# An antibody Fv against a bacterial monooxygenase

How do you grip a surface that is oily in one place and charged right beside it? That was the problem posed by this site on an antibiotic biosynthesis monooxygenase from Gammaproteobacteria, where aromatic rings and valines lay among glutamates and exposed backbone.

The target: MSANIILEIKASTGKIEEVKDFFREILPATRLYEGYISLDVLQNLDDPTELVISECWESREAYQQYFNWRAETGVFEKLASMIEGVPKVRFLENTGI

The starting Fv: VH: EVQLVESGGGLIQPGGSLRLSCAASGLTFSDNNMHWVRQAPGKGLEWVSVLYENGTTKYADSVKGRFTISRNNSKNTLYLQMNSLRAEDTAIYYCARSGRGGFDSWGQGTLVTVSS VL: DIQMTQSPSSVSASVGDRVTITCRASQGILGLLAWYQQKPGKAPQLLIYAAKKLESGVPPRFSGSGSGTDFTLTITSLQPEDFASYYCQQNFIFFRGTFGGGTKVEIK

A model of the two together, with the target as the first chain:
């Protein structure tokens, strides 16, 4: 069963372009990872420091394998240096509505 | 082999200032994220501060505005400047490196005692 | 902030015993959980990262399990050198690595 993931982050003051460049750098490898289906990096029109990454993966397990790989490379720690607050992540099922 | 050695702890009065140092060998600070973690006597671990390899800093709310983390890359040394010290800052202070999902290198710690 | 609740606070055990320590996060942390061992008078040492992966040099009697919010450290056959304090830590957000309250494993 495919998994929809919503990741919400807020860039630190003055860091929004650095955060976007970070995603430009790492996401090509994401798109090649086993189980990847799609993603969009979306910017909040009412607060340009907020990004929403909307992803779809073949399963929750496929996303977890990808996530574990990224965690071991230190990429999440690099992201953490450019953002504030706690990132919000939600695992969602498509209701078919 | 990564080695981290803290120094600069001691006895200080409330309101005083103290600077801790952490000397490193076997790592390059520009390639690593470094942390201070403290442990009050008989208590658990409390994260204090991070200095990311890119120079960005973050602090625990309990120390924000009073403590400053910094480094000198040519001396391979991390610092924690502690101002306006309070009794609750009494602890062993460890420097640590983060990587691979955890703090994989720690120093031996240096004791800071804040007491009249 | 992510709160980490660790239990029990202490356990008395004998050499050869199976010991289980639990850690609960106030929200899901996607398996980014570390376990540390701290012997008296020493700095903590990393045992397990990513909830289940053993750090290099850690004996296989240590294992980590769990997902979502609930995580477990297990020592399958307690040895004399394992009497120590154990801490969990969420690593979901590296700038604020919240620790559990700790578990002291004592000789019975």
């Amino acid at each position: 069963m495919s998994a929809n993931i919503i990741l919400e982050i807020k860039a630190s003051t003055g860091k929004i372009e650095e955060v976007k460049d970070f995603f430009r750098e790492i996401l090509p490898a994401t798109r090649l990872y086993e189980g990847y289906i799609s993603l969009d990096v979306l910017q909040n029109l009412d607060d340009p420091t907020e990004l929403v990454i909307s992803e779809c993966w073949e399963s929750r397990e496929a996303y977890q394998q990808y996530f574990n790989w990224r965690a071991e490379t230190g990429v999440f720690e690099k992201l953490a240096s450019m953002i504030e607050g706690v990132p919000k992540v939600r695992f969602l099922e498509n209701t078919g509505i | 082999e990564v080695q981290l050695v803290e120094s600069g702890g001691g006895l200080i009065q409330p309101g005083g200032s103290l600077r801790l140092s952490c000397a490193a060998s076997g790592l390059t600070f520009s390639d690593n994220n470094m942390h201070w973690v403290r442990q009050a006597p008989g208590k658990g671990l409390e994260w204090v501060s991070v200095l990311y390899e890119n120079g960005t800093t973050k602090y625990a709310d309990s120390v924000k505005g009073r403590f400053t983390i910094s480094r000198n890359n040519s001396k391979n040394t991390l610092y924690l400047q502690m101002n306006s010290l309070r009794a609750e800052d009494t602890a062993i202070y460890y420097c640590a490196r983060s990587g691979r999902g955890g703090f994989d290198s720690w120093g031996q710690g240096t004791l800071v005692t804040v007491s009249s | 902030d992510i709160q980490m609740t660790q239990s029990p606070s202490s356990v008395s055990a004998s050499v050869g015993d199976r010991v289980t320590i639990t850690c609960r996060a106030s929200q899901g942390i996607l398996g980014l959980l570390a376990w540390y061992q701290q012997k008296p008078g020493k700095a903590p040492q990393l045992l397990i990262y990513a909830a289940k992966k053993l750090e290099s040099g850690v004996p296989p009697r240590f294992s980590g399990s769990g997902s979502g919010t609930d995580f477990t450290l297990t020592i399958t056959s307690l040895q004399p050198e394992d009497f120590a304090s154990y801490y969990c830590q969420q690593n979901f957000i590296f700038f604020r690595g919240t620790f559990g309250g700790g578990t002291k494993v004592e000789i019975k």

All structures and effects here came from computation, with nothing measured by experiment. Numbering runs sequentially along each chain. Each candidate was built on, and compared with, the best design so far, which I'll call the template.

## The heavy-chain loops and CDR-L1

We began with heavy-chain Y52→K, and with that mutation, binding was predicted to be far poorer. The CDR-H2 tyrosine had rested against target E77, A80 and S81, whereas the lysine variant could not be placed reliably. Presumably a flexible, charged chain could not replace that broad ring.

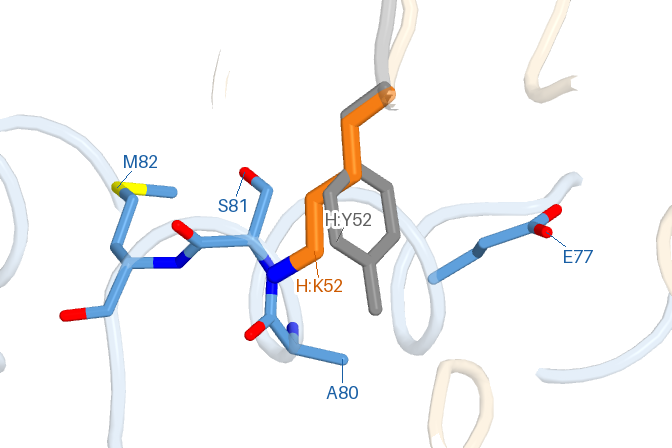
Heavy-chain Y52→K laid onto the earlier pose, with the old side chain gray, the new one orange, and target E77, A80, S81 and M82 blue. Each close-up shows one of several predicted models, with close polar atoms joined by dashes; the text follows the consensus of the predictions, so the two can differ.

For light-chain Q27→F, the variant was expected to bind about as strongly as the template. This CDR-L1 glutamine had only grazed target V86 and P87, and the ring found no lasting partner.

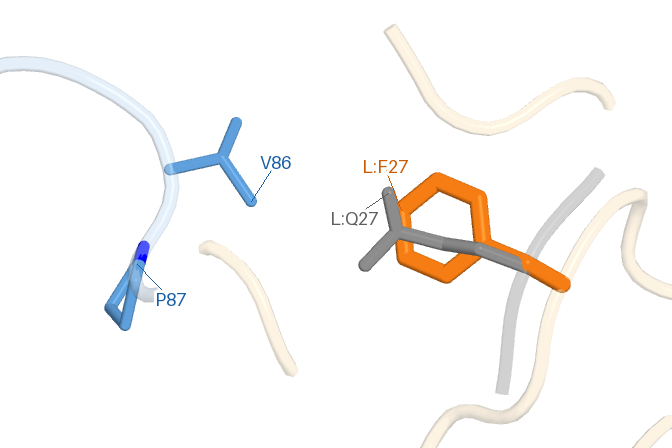
Light-chain Q27→F near target V86 and P87.

With heavy-chain K58→E and light-chain Q27→I, the modelled interaction lost much of its strength. The lysine had hydrogen-bonded to the backbone of target I83, and no dependable pose remained. Glutamate cannot donate that bond, a plausible cause, although the two mutations were not separated.

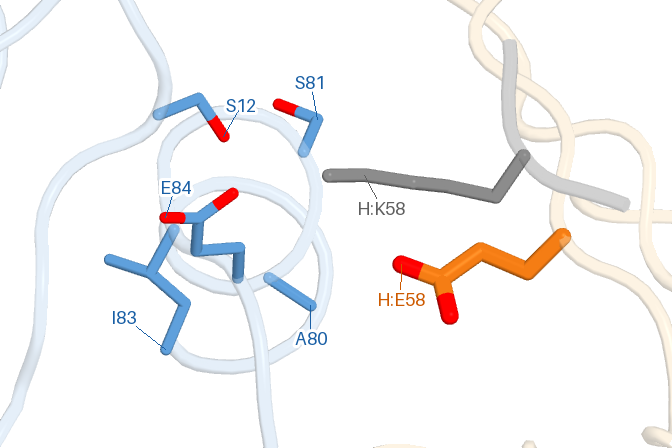
Heavy-chain K58→E near target S81, I83 and E84.

When heavy-chain S98→R and light-chain L32→S were made, predicted binding was better, and this became the template. The contacts did not explain why. In CDR-H3, the serine's hydrogen bond to target E77 gave way to a glancing contact, while the CDR-L1 mutation largely released target F67. Light-chain F95 gained target V86, but other contacts with target Q64 and E72 went. Perhaps arginine's charge suited the acidic neighborhood, but neither mutation was tested alone.

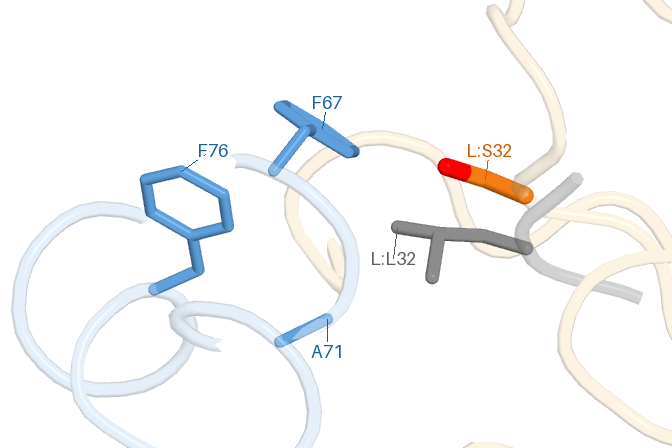
Light-chain L32→S near target F67, A71 and F76.

## The aromatic patch and the acidic edge

The candidate carrying light-chain L30→Y and F92→L was predicted to bind less strongly than the template. The pose shifted: position 30 traded target Y63 for Q64, and position 92, in CDR-L3, kept target F67 but lost V89. The tyrosine may have been too bulky for this patch.

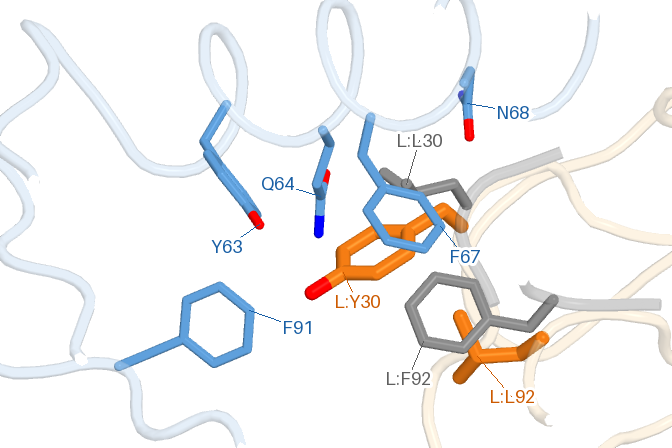
Light-chain L30→Y and F92→L near target Y63, Q64, F67 and F91, with the old binder laid onto the new pose.

With heavy-chain R100→I, the computed interaction kept roughly the template's strength. Arginine had brushed target A71 and E72. Isoleucine settled against E72 and light-chain F94 reached target L7, but the added contact brought no evident benefit.

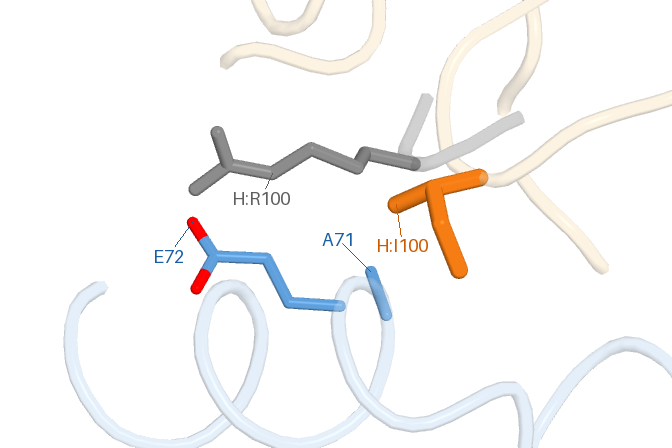
Heavy-chain R100→I beside target A71 and E72.

When heavy-chain R100→K came with light-chain F92→S, binding was expected to be poorer. Lysine also leaned on target E72, but serine gave up the ring's hold on target F67 and V89. Losing that nonpolar cover seemed the likelier cause.

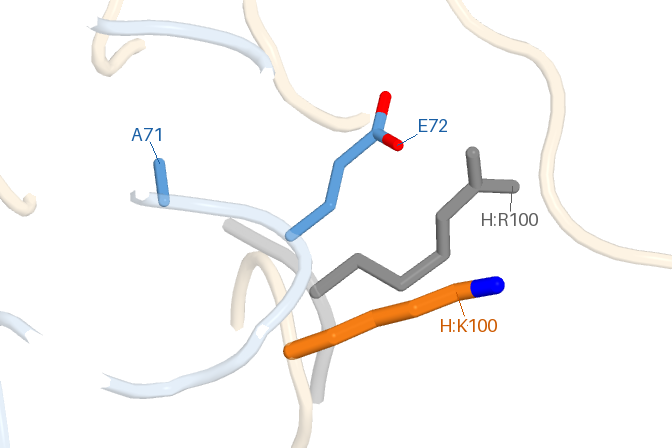
Heavy-chain R100→K beside target A71 and E72.

## CDR-H2 and the helix around target S81

Next came heavy-chain T56→F, a variant modelled as binding less strongly than the template. The ring kept threonine's contact with target S81 and extended to target K15, so it touched more, but may have crowded the helix.

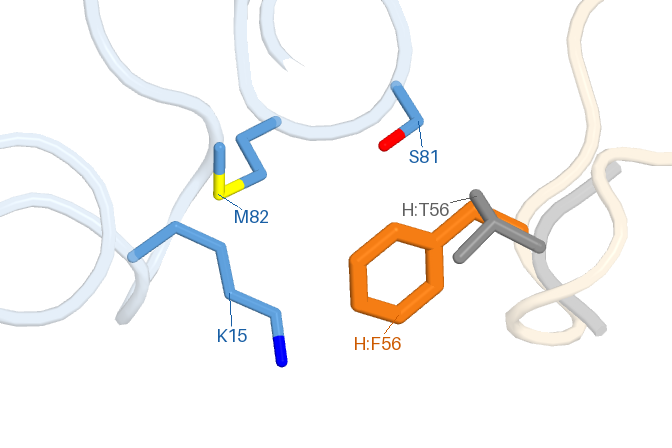
Heavy-chain T56→F near target K15, S81 and M82.

With heavy-chain Y52→P and R98→I, the predicted interaction weakened sharply. Tyrosine had covered target A80 and S81, and arginine had skimmed target E77; without them, no trustworthy pose emerged. Losing the ring, losing the charge or kinking the loop could each have contributed.

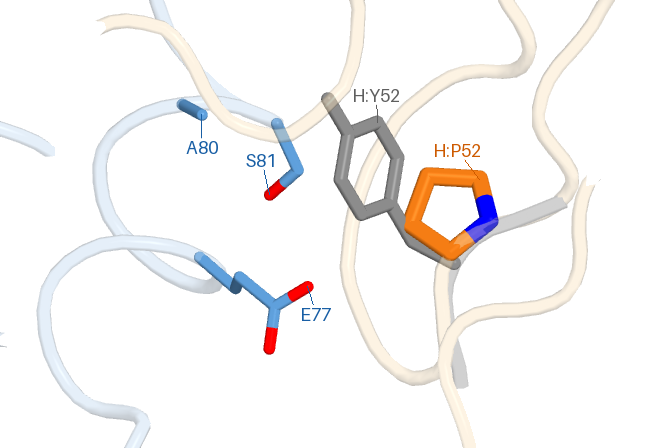
Heavy-chain Y52→P laid onto the earlier pose, near target E77, A80 and S81.

When heavy-chain T56→A was made, binding was predicted to be better, and alanine joined the template. It still touched target S81, while light-chain I93 and R96 took over from F95 against target V86. Taken with the phenylalanine result, this suggested that a small side chain let the Fv sit more comfortably.

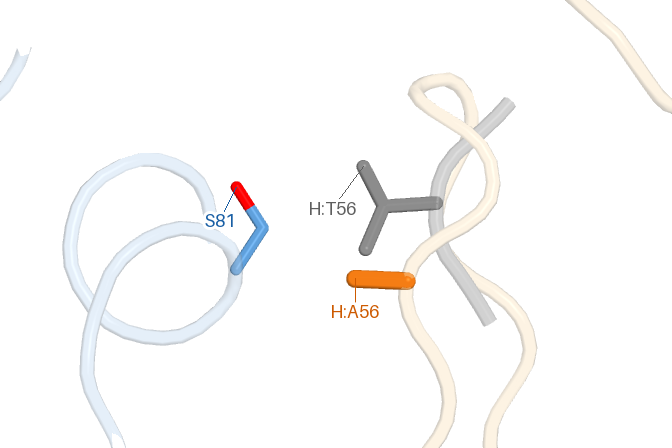
Heavy-chain T56→A beside target S81.

## The light-chain loops across the site

The candidate with light-chain K53→M and F95→Y was expected to bind less strongly than the template. Methionine removed the CDR-L2 salt bridge to target E72. Tyrosine firmed up a faint contact with target G85, but neighboring contacts with target Q64, V86 and F91 slipped. The missing charge may have mattered, though it was not isolated.

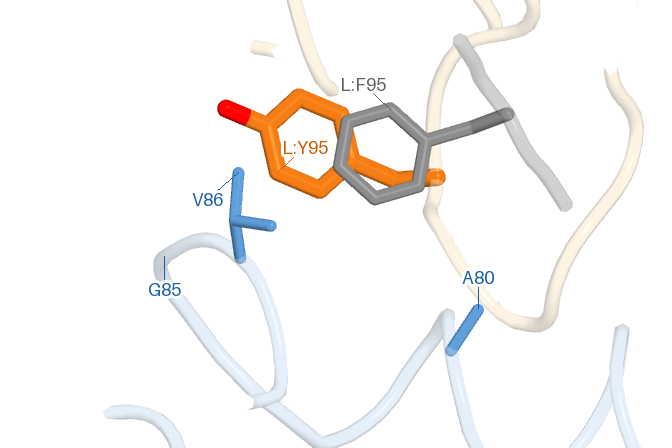
Light-chain F95→Y near target A80, G85 and V86.

With light-chain L30→H and G31→Y, the modelled interaction lost strength. Tyrosine lay against target Q64 and N68, which glycine had scarcely reached, and hydrogen-bonded to target E61. However, histidine lost target F67, and light-chain F92 lost target V89. The new polar contacts apparently did not repay the lost hydrophobic ones.

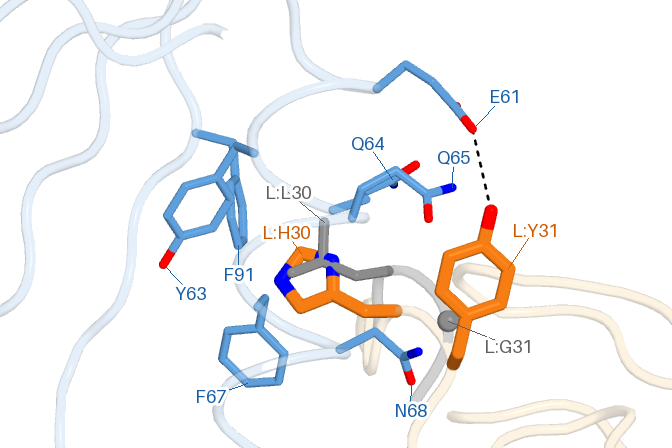
Light-chain L30→H and G31→Y near target E61, Q64, F67 and N68.

When light-chain G31→S was made alone, predicted binding was comparable. Serine added a hydrogen bond to target Q64, which may have done little more than replace one to water.

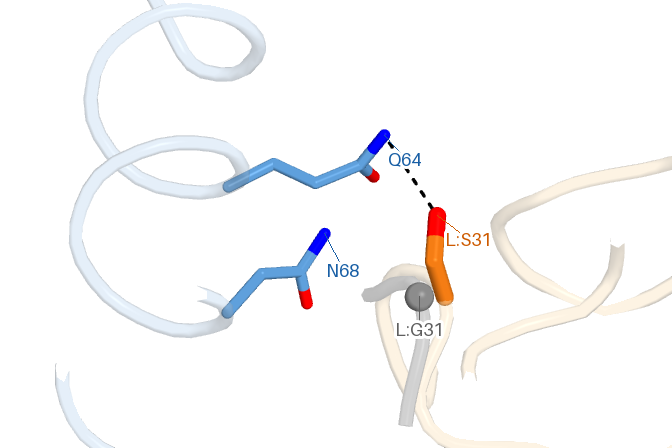
Light-chain G31→S beside target Q64 and N68.

For light-chain K52→S with F95→T, the variant was computed to bind less strongly than the template. Neither residue at position 52 held the target steadily, and threonine, like the ring before it, only grazed target V86. The cost may have been indirect, since light-chain I93 and R96 left target V86 and light-chain F92 left target F91.

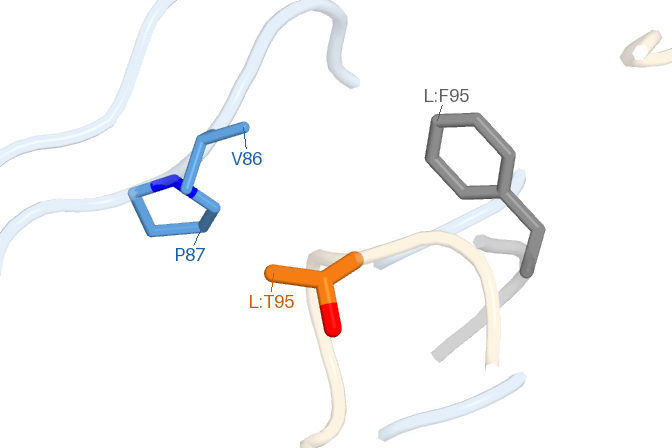
Light-chain F95→T near target V86 and P87, with the old binder laid onto the new pose.

## The hydrophobic surface around target F67 and F76

With light-chain F94→W, the predicted interaction stayed near the template's strength. The larger ring kept target F76 and A80 and added L79, I83 and P87. There seemed to be room for it, but no reward for filling that room.

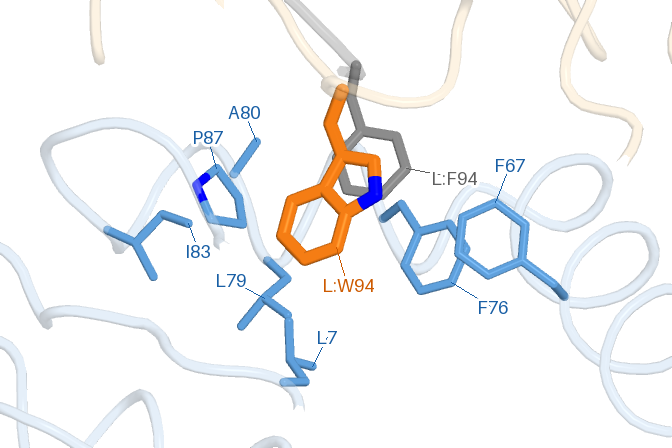
Light-chain F94→W among target F76, L79, A80, I83 and P87.

When light-chain F92→L was made by itself, binding was expected to be comparable. Leucine lost target V89 but held F67 and F91, so an aliphatic side chain apparently sufficed. That cast suspicion on L30→Y in the earlier light-chain pair, although the template had since changed.

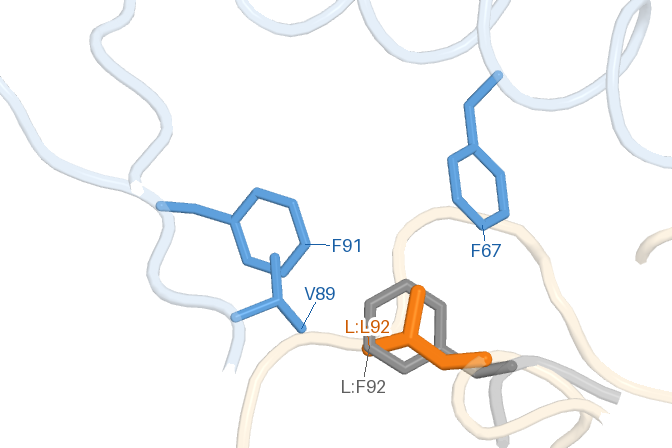
Light-chain F92→L near target F67, V89 and F91.

The light-chain L30→V variant was predicted to bind more strongly than the template, and replaced it. Valine kept target Y63, F67 and F91, added V89, and hydrogen-bonded through its backbone to target Q64. A few contacts elsewhere faded, but light-chain Q27 bonded to the backbone of target P87, light-chain I2 met target V86, and heavy-chain N33 met target E77. The shorter side chain probably let the loop seat more closely.

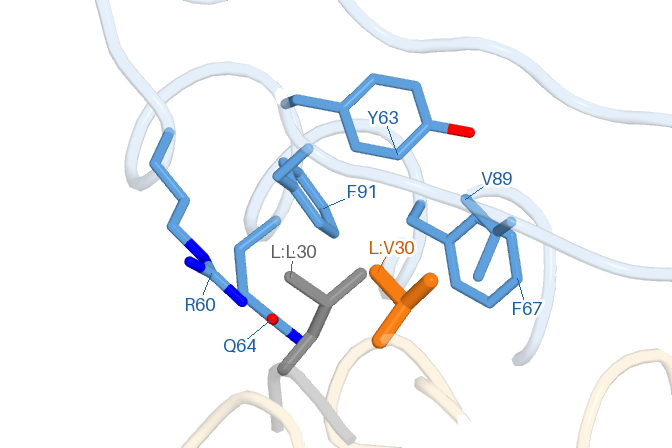
Light-chain L30→V among target Y63, Q64, F67, V89 and F91.

With light-chain V30→H and F92→W, the modelled interaction lost a great deal of strength. Histidine gave up target Y63, V89 and F91 and the hydrogen bond to Q64, while tryptophan kept only target F67. Together, the larger side chains may have pushed the light chain off the target's strand.

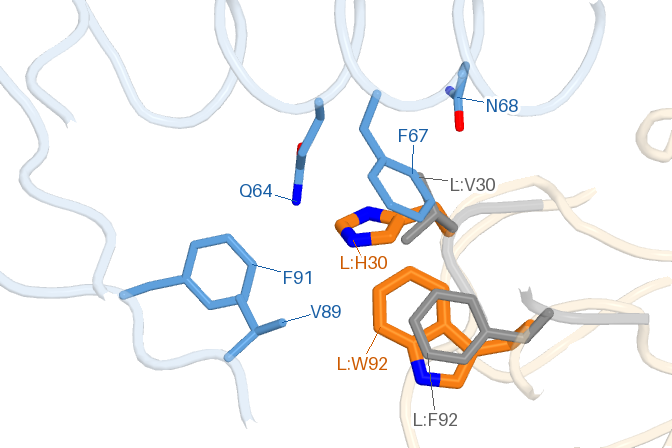
Light-chain V30→H and F92→W near target Q64, F67, V89 and F91, with the old binder laid onto the new pose.

## The whole interface

The best design carried heavy-chain T56→A and S98→R with light-chain L30→V and L32→S, and was predicted to bind far better than the starting Fv.

Its sequence: VH: EVQLVESGGGLIQPGGSLRLSCAASGLTFSDNNMHWVRQAPGKGLEWVSVLYENGATKYADSVKGRFTISRNNSKNTLYLQMNSLRAEDTAIYYCARRGRGGFDSWGQGTLVTVSS VL: DIQMTQSPSSVSASVGDRVTITCRASQGIVGSLAWYQQKPGKAPQLLIYAAKKLESGVPPRFSGSGSGTDFTLTITSLQPEDFASYYCQQNFIFFRGTFGGGTKVEIK

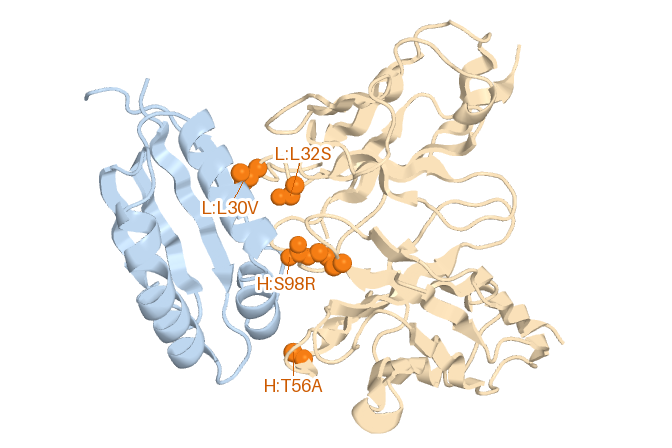
The final complex, with the target pale blue, the binder pale orange and the side chains that differ from the start as orange spheres.

So what did this target want? On the light chain, the predictions favored a compact hydrophobic residue at 30, against target Y63, F67, V89 and F91, with phenylalanine or leucine at 92. Light-chain I93, F94 and F95 extended that nonpolar surface over target F76, A80 and the loop from I83 to P87.

Facing the glutamates, the favored design offered positive charge: in its confidently modelled complex, heavy-chain R98 formed a salt bridge with target E77, and light-chain K53 with target E72. Around target S81 and I83, the predictions favored heavy-chain tyrosine at 52, a small residue at 56 and lysine at 58.

They disfavored bulk at heavy-chain 56, along with candidates that put a ring at light-chain 30, put serine at light-chain 92, or removed heavy-chain Y52 or K58. Merely touching more of the target was not enough to improve predicted binding.